A binder to this site on a Mucoromycota Cu-Zn superoxide dismutase faces a chemical problem: the surface is mostly polar loops and short helices, with lysines and an arginine mixed among acidic residues. Polar groups that give up their water on binding need well-placed partners in return.

Target sequence: MTIEAICVLRDNKSNIQGKITFTQESEDAAVNVSAHLTGLAPGKHGFHIHEYGDNSNGCLSAGAHYNPHKKTHGCPTSLDRHVGDLGNIVADAEGVATLHHKDEHNLLKLIGPYSVIGRTIVVHKDEDDLGTGANEDSLKTGNAGDRLACGVIGISNPAK

Starting minibinder: DNMIYKVELRYNKETKKYEVVLEDNEGEYPPVEVTKKEAKKFFGEDFDEKELINSFKSKEISKERYKINKKLLLKYKKRQQ

Every structure and binding outcome here is a prediction, and nothing has been measured. Each mutant alters the binder and is compared with the incumbent, the best design up to that point.

The first mutant changes arginine 10 to tyrosine, phenylalanine 56 to lysine and lysine 70 to histidine, and predicted affinity falls. In the starting design, Arg10 lies against the target's Lys70 despite their like charges, Phe56 grazes the same lysine, and the binder's own Lys70 grazes target Glu136. The mutant has no reliable placement. It may simply exchange one repulsion for another, at Lys56.

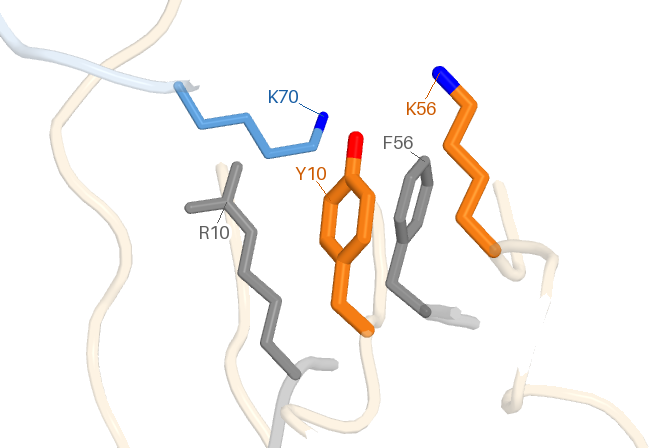
Arginine 10 to tyrosine and phenylalanine 56 to lysine near target Lys70, with old side chains gray, new ones orange and target residues blue. Only one of the repeated predictions is pictured each time, with dashes for its possible hydrogen bonds; some don't hold up in repeat predictions, and the text doesn't count them.

With arginine 10 to lysine and glutamate 28 to aspartate, predicted affinity drops sharply. Both mutations conserve charge, yet no dependable complex emerges. Loop residue Glu28 forms a salt bridge with target Lys70, which a shorter acid may struggle to reach.

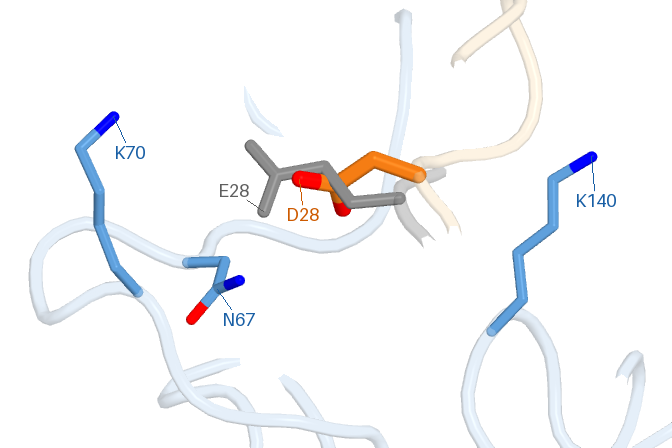
Glutamate 28 to aspartate, with target Asn67, Lys70 and Lys140.

Glutamate 8 to aspartate, glutamate 26 to methionine and leucine 74 to asparagine give a mutant that is far less likely to bind, by the model. Its placement is uncertain. Glu8 and Leu74 have only glancing contacts to lose, but Glu26 pairs with target Arg147, and methionine cannot replace that charge.

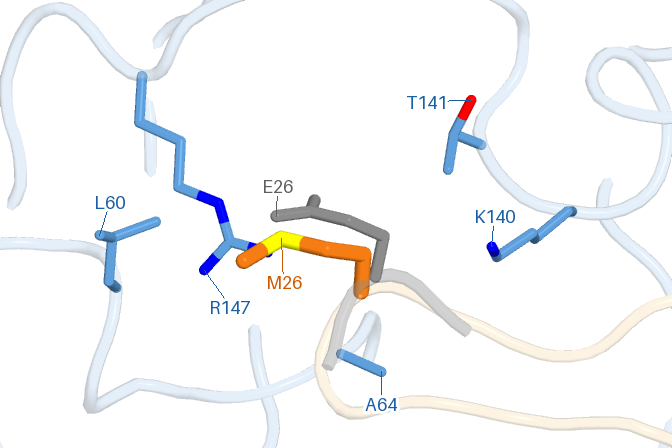
Glutamate 26 to methionine, with target Leu60, Lys140 and Arg147.

Combining glutamate 8 to aspartate with glutamate 28 to serine and leucine 74 to phenylalanine raises predicted affinity, and this mutant becomes the incumbent. Asp8, on the first strand, forms a salt bridge with target Lys70, while Ser28 trades its predecessor's bridge for a hydrogen bond to target Asn67. Phe74, on the second helix, rests against target Glu136.

The effects spread. Binder Glu23 also pairs with target Lys70, and Arg10 no longer crowds that charge. Target Arg147 loses its bridge to Glu26 but gains a hydrogen bond to the binder's backbone at Asn25. No single mutation can be given the credit.

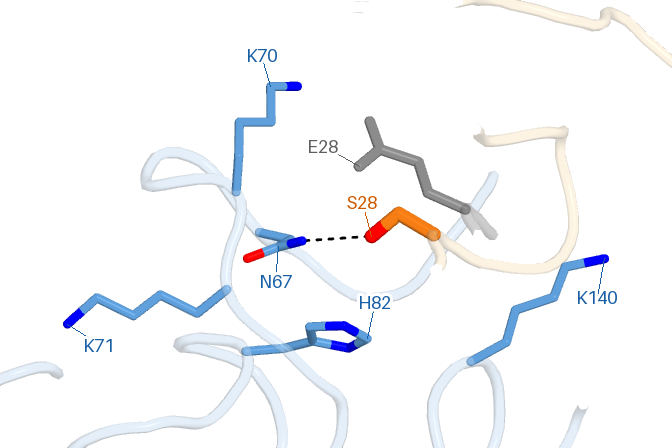
Glutamate 28 to serine, with target Asn67, Lys70 and His82.

Glutamate 26 to aspartate plus tyrosine 29 to valine is predicted to bind much worse. Glu26 now only skims the target, whereas Tyr29 lies against target Glu136 and Lys140 and hydrogen-bonds to Asp137. Valine has neither the broad ring nor the hydroxyl, which may be why the model cannot settle on a complex.

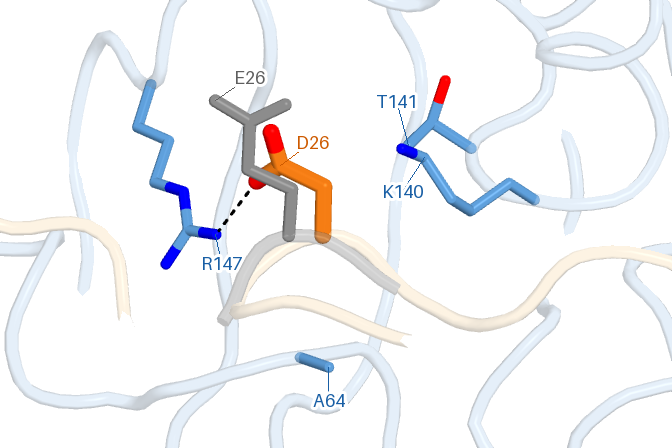
Glutamate 26 to aspartate, with target Ala64, Lys140 and Arg147.

Predicted affinity decreases steeply with aspartate 8 to glutamate and phenylalanine 74 to tyrosine. The longer acid may upset the bridge to target Lys70, or the added hydroxyl may fit poorly beside target Glu136. Without a trustworthy structure, both remain guesses.

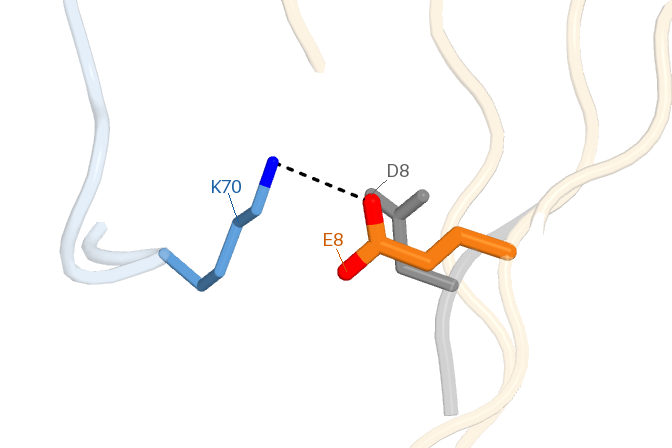
Aspartate 8 to glutamate, with target Lys70.

Serine 28 to glutamine, proline 31 to glutamine and phenylalanine 74 to lysine also bring a large fall in predicted affinity. The original residues contact target Asn67, Lys71 and Glu136, respectively. Replacing compact or rigid side chains with long, flexible ones plausibly loosens the fit, and no clear binding mode survives.

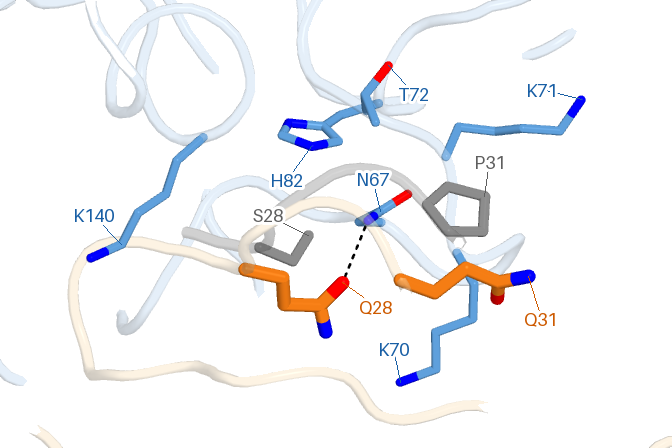
Serine 28 to glutamine and proline 31 to glutamine, with target Asn67, Lys71 and His82.

The mutant with glutamate 23 to arginine, proline 31 to lysine and serine 58 to valine is much less likely to bind, by the model, which cannot place it reliably. Ser58 has no consistent contact. The other mutations put positive charges where the binder meets target Lys70 and Lys71, probably turning the attraction of Glu23 into repulsion.

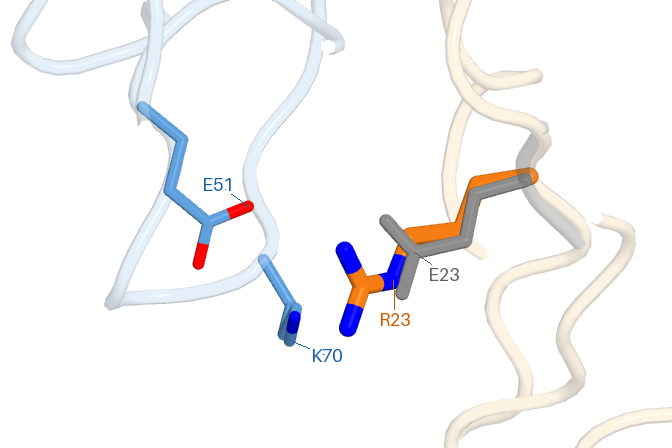
Glutamate 23 to arginine, overlaid on the incumbent's pose, with target Glu51 and Lys70.

For asparagine 25 to glutamate, glutamate 26 to tyrosine and isoleucine 61 to valine, predicted affinity falls a long way, and the docking is uncertain. Ile61 makes no lasting contact, but the backbone of Asn25 hydrogen-bonds to target Ala64 and Arg147. Larger side chains at 25 and 26 could push this loop out of position.

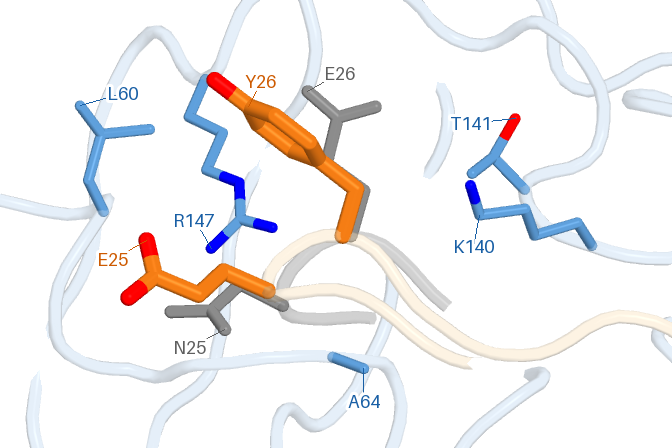
Glutamate 26 to tyrosine and asparagine 25 to glutamate, with target Leu60, Ala64 and Arg147.

Isoleucine 4 to serine, glutamate 26 to aspartate and glutamate 45 to aspartate increase predicted affinity, and all are carried forward. Positions 4 and 45 have no steady contact before or after, but Asp26 forms a salt bridge with target Arg147. Alongside it, Asp24 settles against target Lys140, while Asn25 nestles against target Gly63 and hydrogen-bonds to the backbone of Leu60. The shorter acid seems to seat the loop better. Its earlier appearance in a losing mutant now casts suspicion on the accompanying Val29.

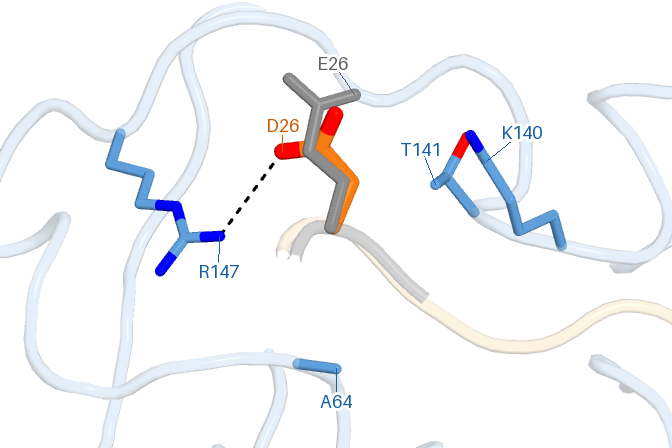
Glutamate 26 to aspartate, with target Ala64, Thr141 and Arg147.

Serine 28 to glycine with phenylalanine 74 to leucine is predicted to bind far worse, with no convincing complex. Ser28 hydrogen-bonds to target Asn67 and, through its backbone, to His82. Glycine removes the hydroxyl and may leave the loop too mobile, while leucine offers target Glu136 less surface.

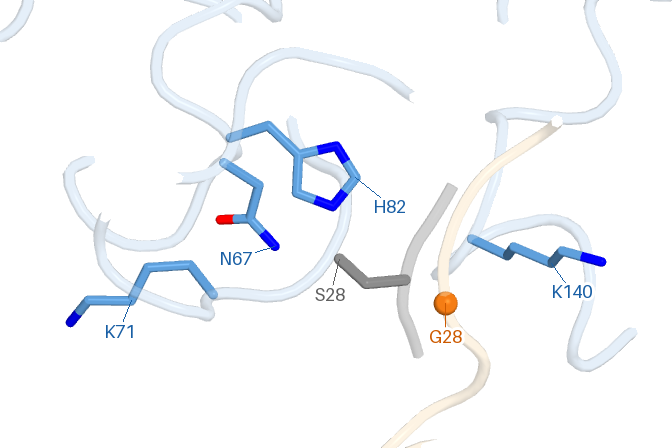
Serine 28 to glycine, with target Asn67 and His82.

Predicted affinity rises with lysine 41 to glutamate, in the first helix, and asparagine 54 to aspartate, in a loop. This mutant takes over as the incumbent. Neither position touches the target consistently before or after, so contacts do not explain the gain. A more negative binder might suit the site's basic residues.

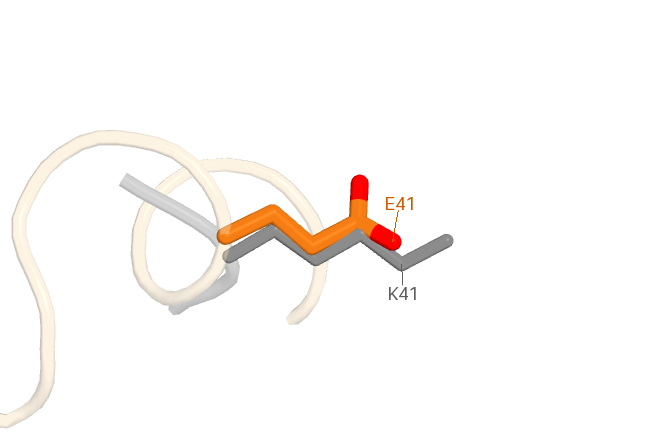
Lysine 41 to glutamate, with no target residue near enough to draw.

Asparagine 25 to glutamate, tyrosine 29 to phenylalanine and serine 58 to tyrosine lower predicted affinity greatly, leaving the pose unresolved. Glutamate may be too long for the snug position of Asn25 by target Leu60 and Gly63. Phenylalanine lacks the hydroxyl for bonding to target Asp137, and Tyr58 adds bulk where serine just brushes target Lys70.

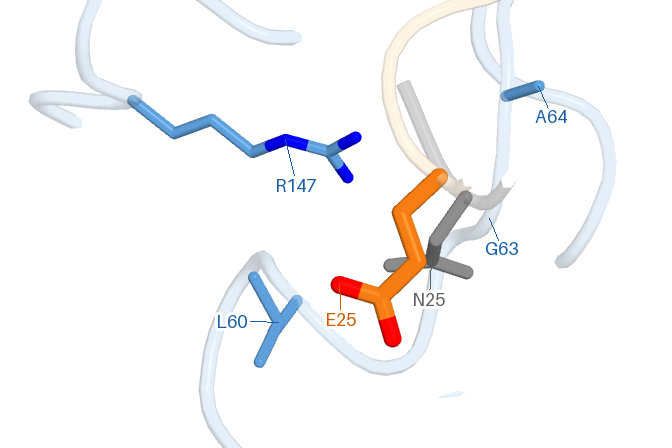
Asparagine 25 to glutamate, with target Leu60, Gly63, Ala64 and Arg147.

With asparagine 25 to glutamine, aspartate 26 to lysine and serine 55 to valine, the binder is far less likely to bind, by the model, and lacks a credible placement. Ser55 has no regular target partner. Lys26 presumably repels target Arg147, and glutamine lengthens the closely fitted side chain at 25.

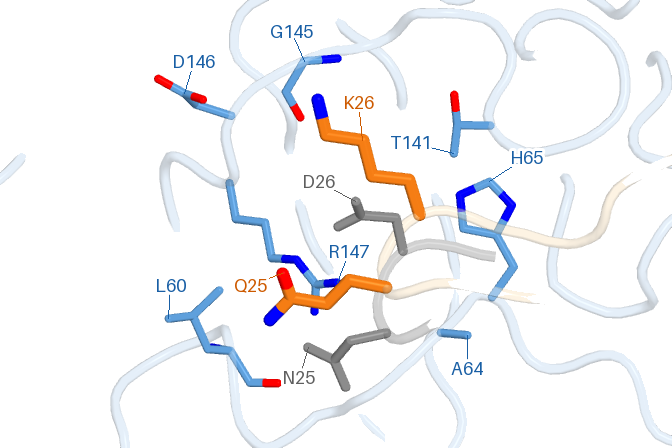
Aspartate 26 to lysine and asparagine 25 to glutamine, overlaid on the incumbent's pose, with target Leu60, Ala64 and Arg147.

Aspartate 24 to asparagine and phenylalanine 56 to tryptophan cause a large decrease in predicted affinity. Trp56 lies against target Lys70 as phenylalanine does, but Asn24 offers target Lys140 a neutral hydrogen bond in place of a salt bridge. Binder Tyr66 gains a hydrogen bond to that lysine, while the Ser28 backbone loses its bond to target His82. The missing charge is the likelier cause.

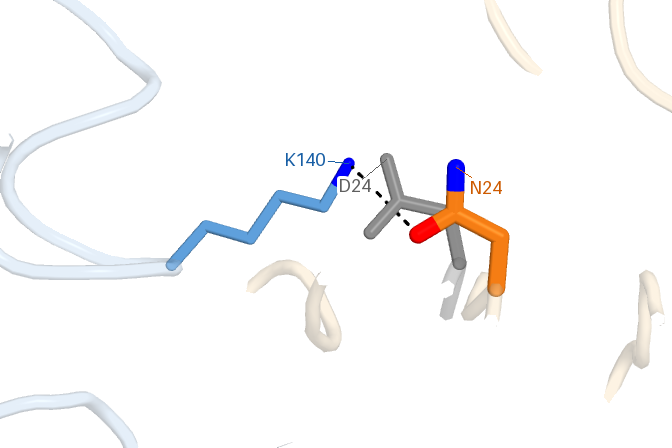
Aspartate 24 to asparagine, with target Lys140.

Predicted affinity falls heavily for aspartate 26 to glutamate, serine 28 to tyrosine and lysine 77 to aspartate, and the model finds no firm arrangement. Glutamate may undo the fit at target Arg147, and tyrosine is bulky for the serine's place by target Asn67 and His82. Asp77 puts a like charge where Lys77 pairs with target Glu136.

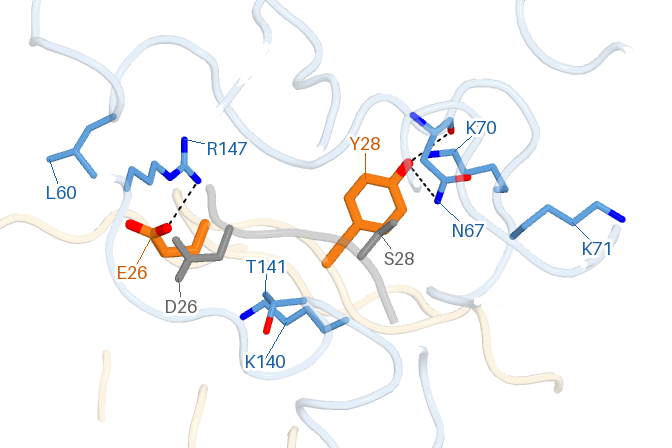
Serine 28 to tyrosine and aspartate 26 to glutamate, with target Asn67, Lys140 and Arg147.

The mutant carrying aspartate 26 to isoleucine, aspartate 54 to asparagine and phenylalanine 74 to leucine is predicted to bind much worse. Ile26 only brushes target Arg147, with no salt bridge, and Leu74 merely grazes target Glu136. Asn54 stays out of contact. Although Tyr66 gains a hydrogen bond to target Lys140, Asp24 no longer rests against it, and the bonds from Asn25 to target Leu60 and Lys6 to target Tyr52 disappear. Losing the acid at 26 appears to unseat its neighbors.

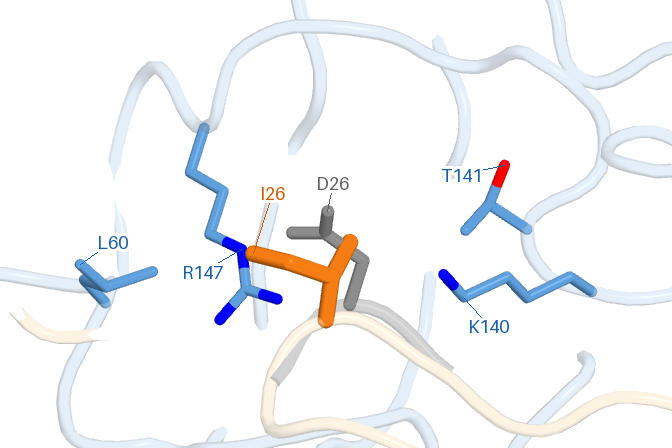
Aspartate 26 to isoleucine, with target Leu60, Thr141 and Arg147.

Phenylalanine 42 to valine, phenylalanine 56 to tryptophan and phenylalanine 74 to leucine leave predicted affinity about the same, and the incumbent stays. Position 42 has no steady contact, Trp56 still meets target Lys70, and Leu74 makes lighter contact with target Glu136. Trp56 and Leu74 thus look tolerable, which suggests that their earlier losses came from their companions: Asn24, Gly28, and Ile26 with Asn54.

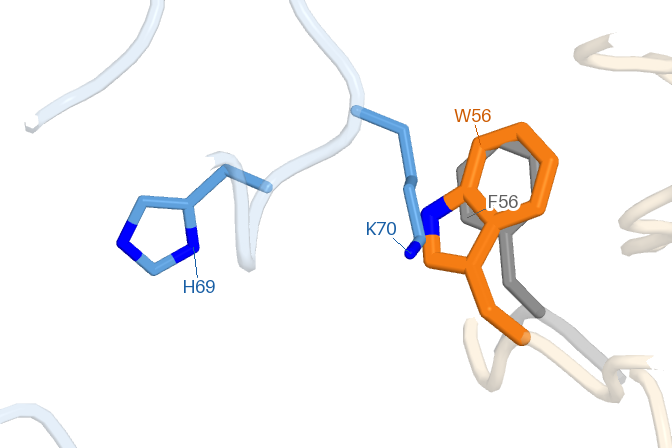
Phenylalanine 56 to tryptophan, with target His69 and Lys70.

The best design overall carries Ser4, Asp8, Asp26, Ser28, Glu41, Asp45, Asp54 and Phe74. It is predicted to bind far better than the start, with a confidently modelled interface.

Final sequence: DNMSYKVDLRYNKETKKYEVVLEDNDGSYPPVEVTKKEAKEFFGDDFDEKELIDSFKSKEISKERYKINKKLLFKYKKRQQ

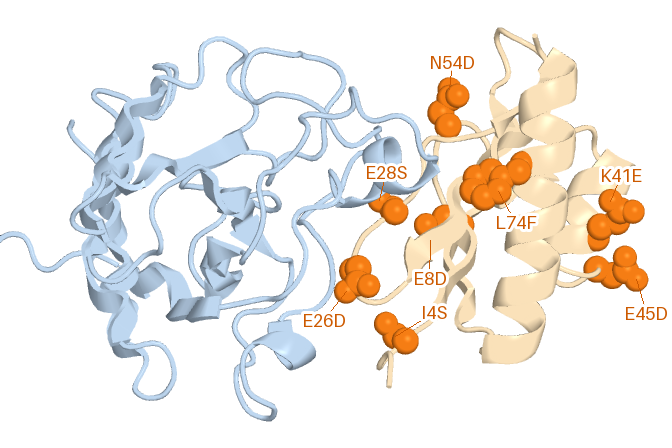
The final complex, with the target pale blue, the binder pale orange and side chains that differ from the start as orange spheres.

The predictions favor a binder that meets the target's basic residues with acids: Asp8 and Glu23 for Lys70, Asp24 for Lys140, and Asp26 for Arg147. The loop holding Asp26 carries much of the interface. It favors compact polar residues, with Asn25 against the target's backbone and Ser28 by target Asn67 and His82. Binder Tyr29 supplies a ring and a hydroxyl, and Pro30 rests on target Thr72 and Leu139. At the edges, an aromatic at 56 covers target Lys70, while a hydrophobic residue at 74 and Lys77 meet target Glu136.

Because the mutations come in groups, individual preferences remain inferences. The predictions argue against removing or reversing the acidic charges, lengthening residue 25, putting glycine or a bulky residue at 28, and replacing Tyr29. Conserving charge is not enough, since side-chain length appears to matter too.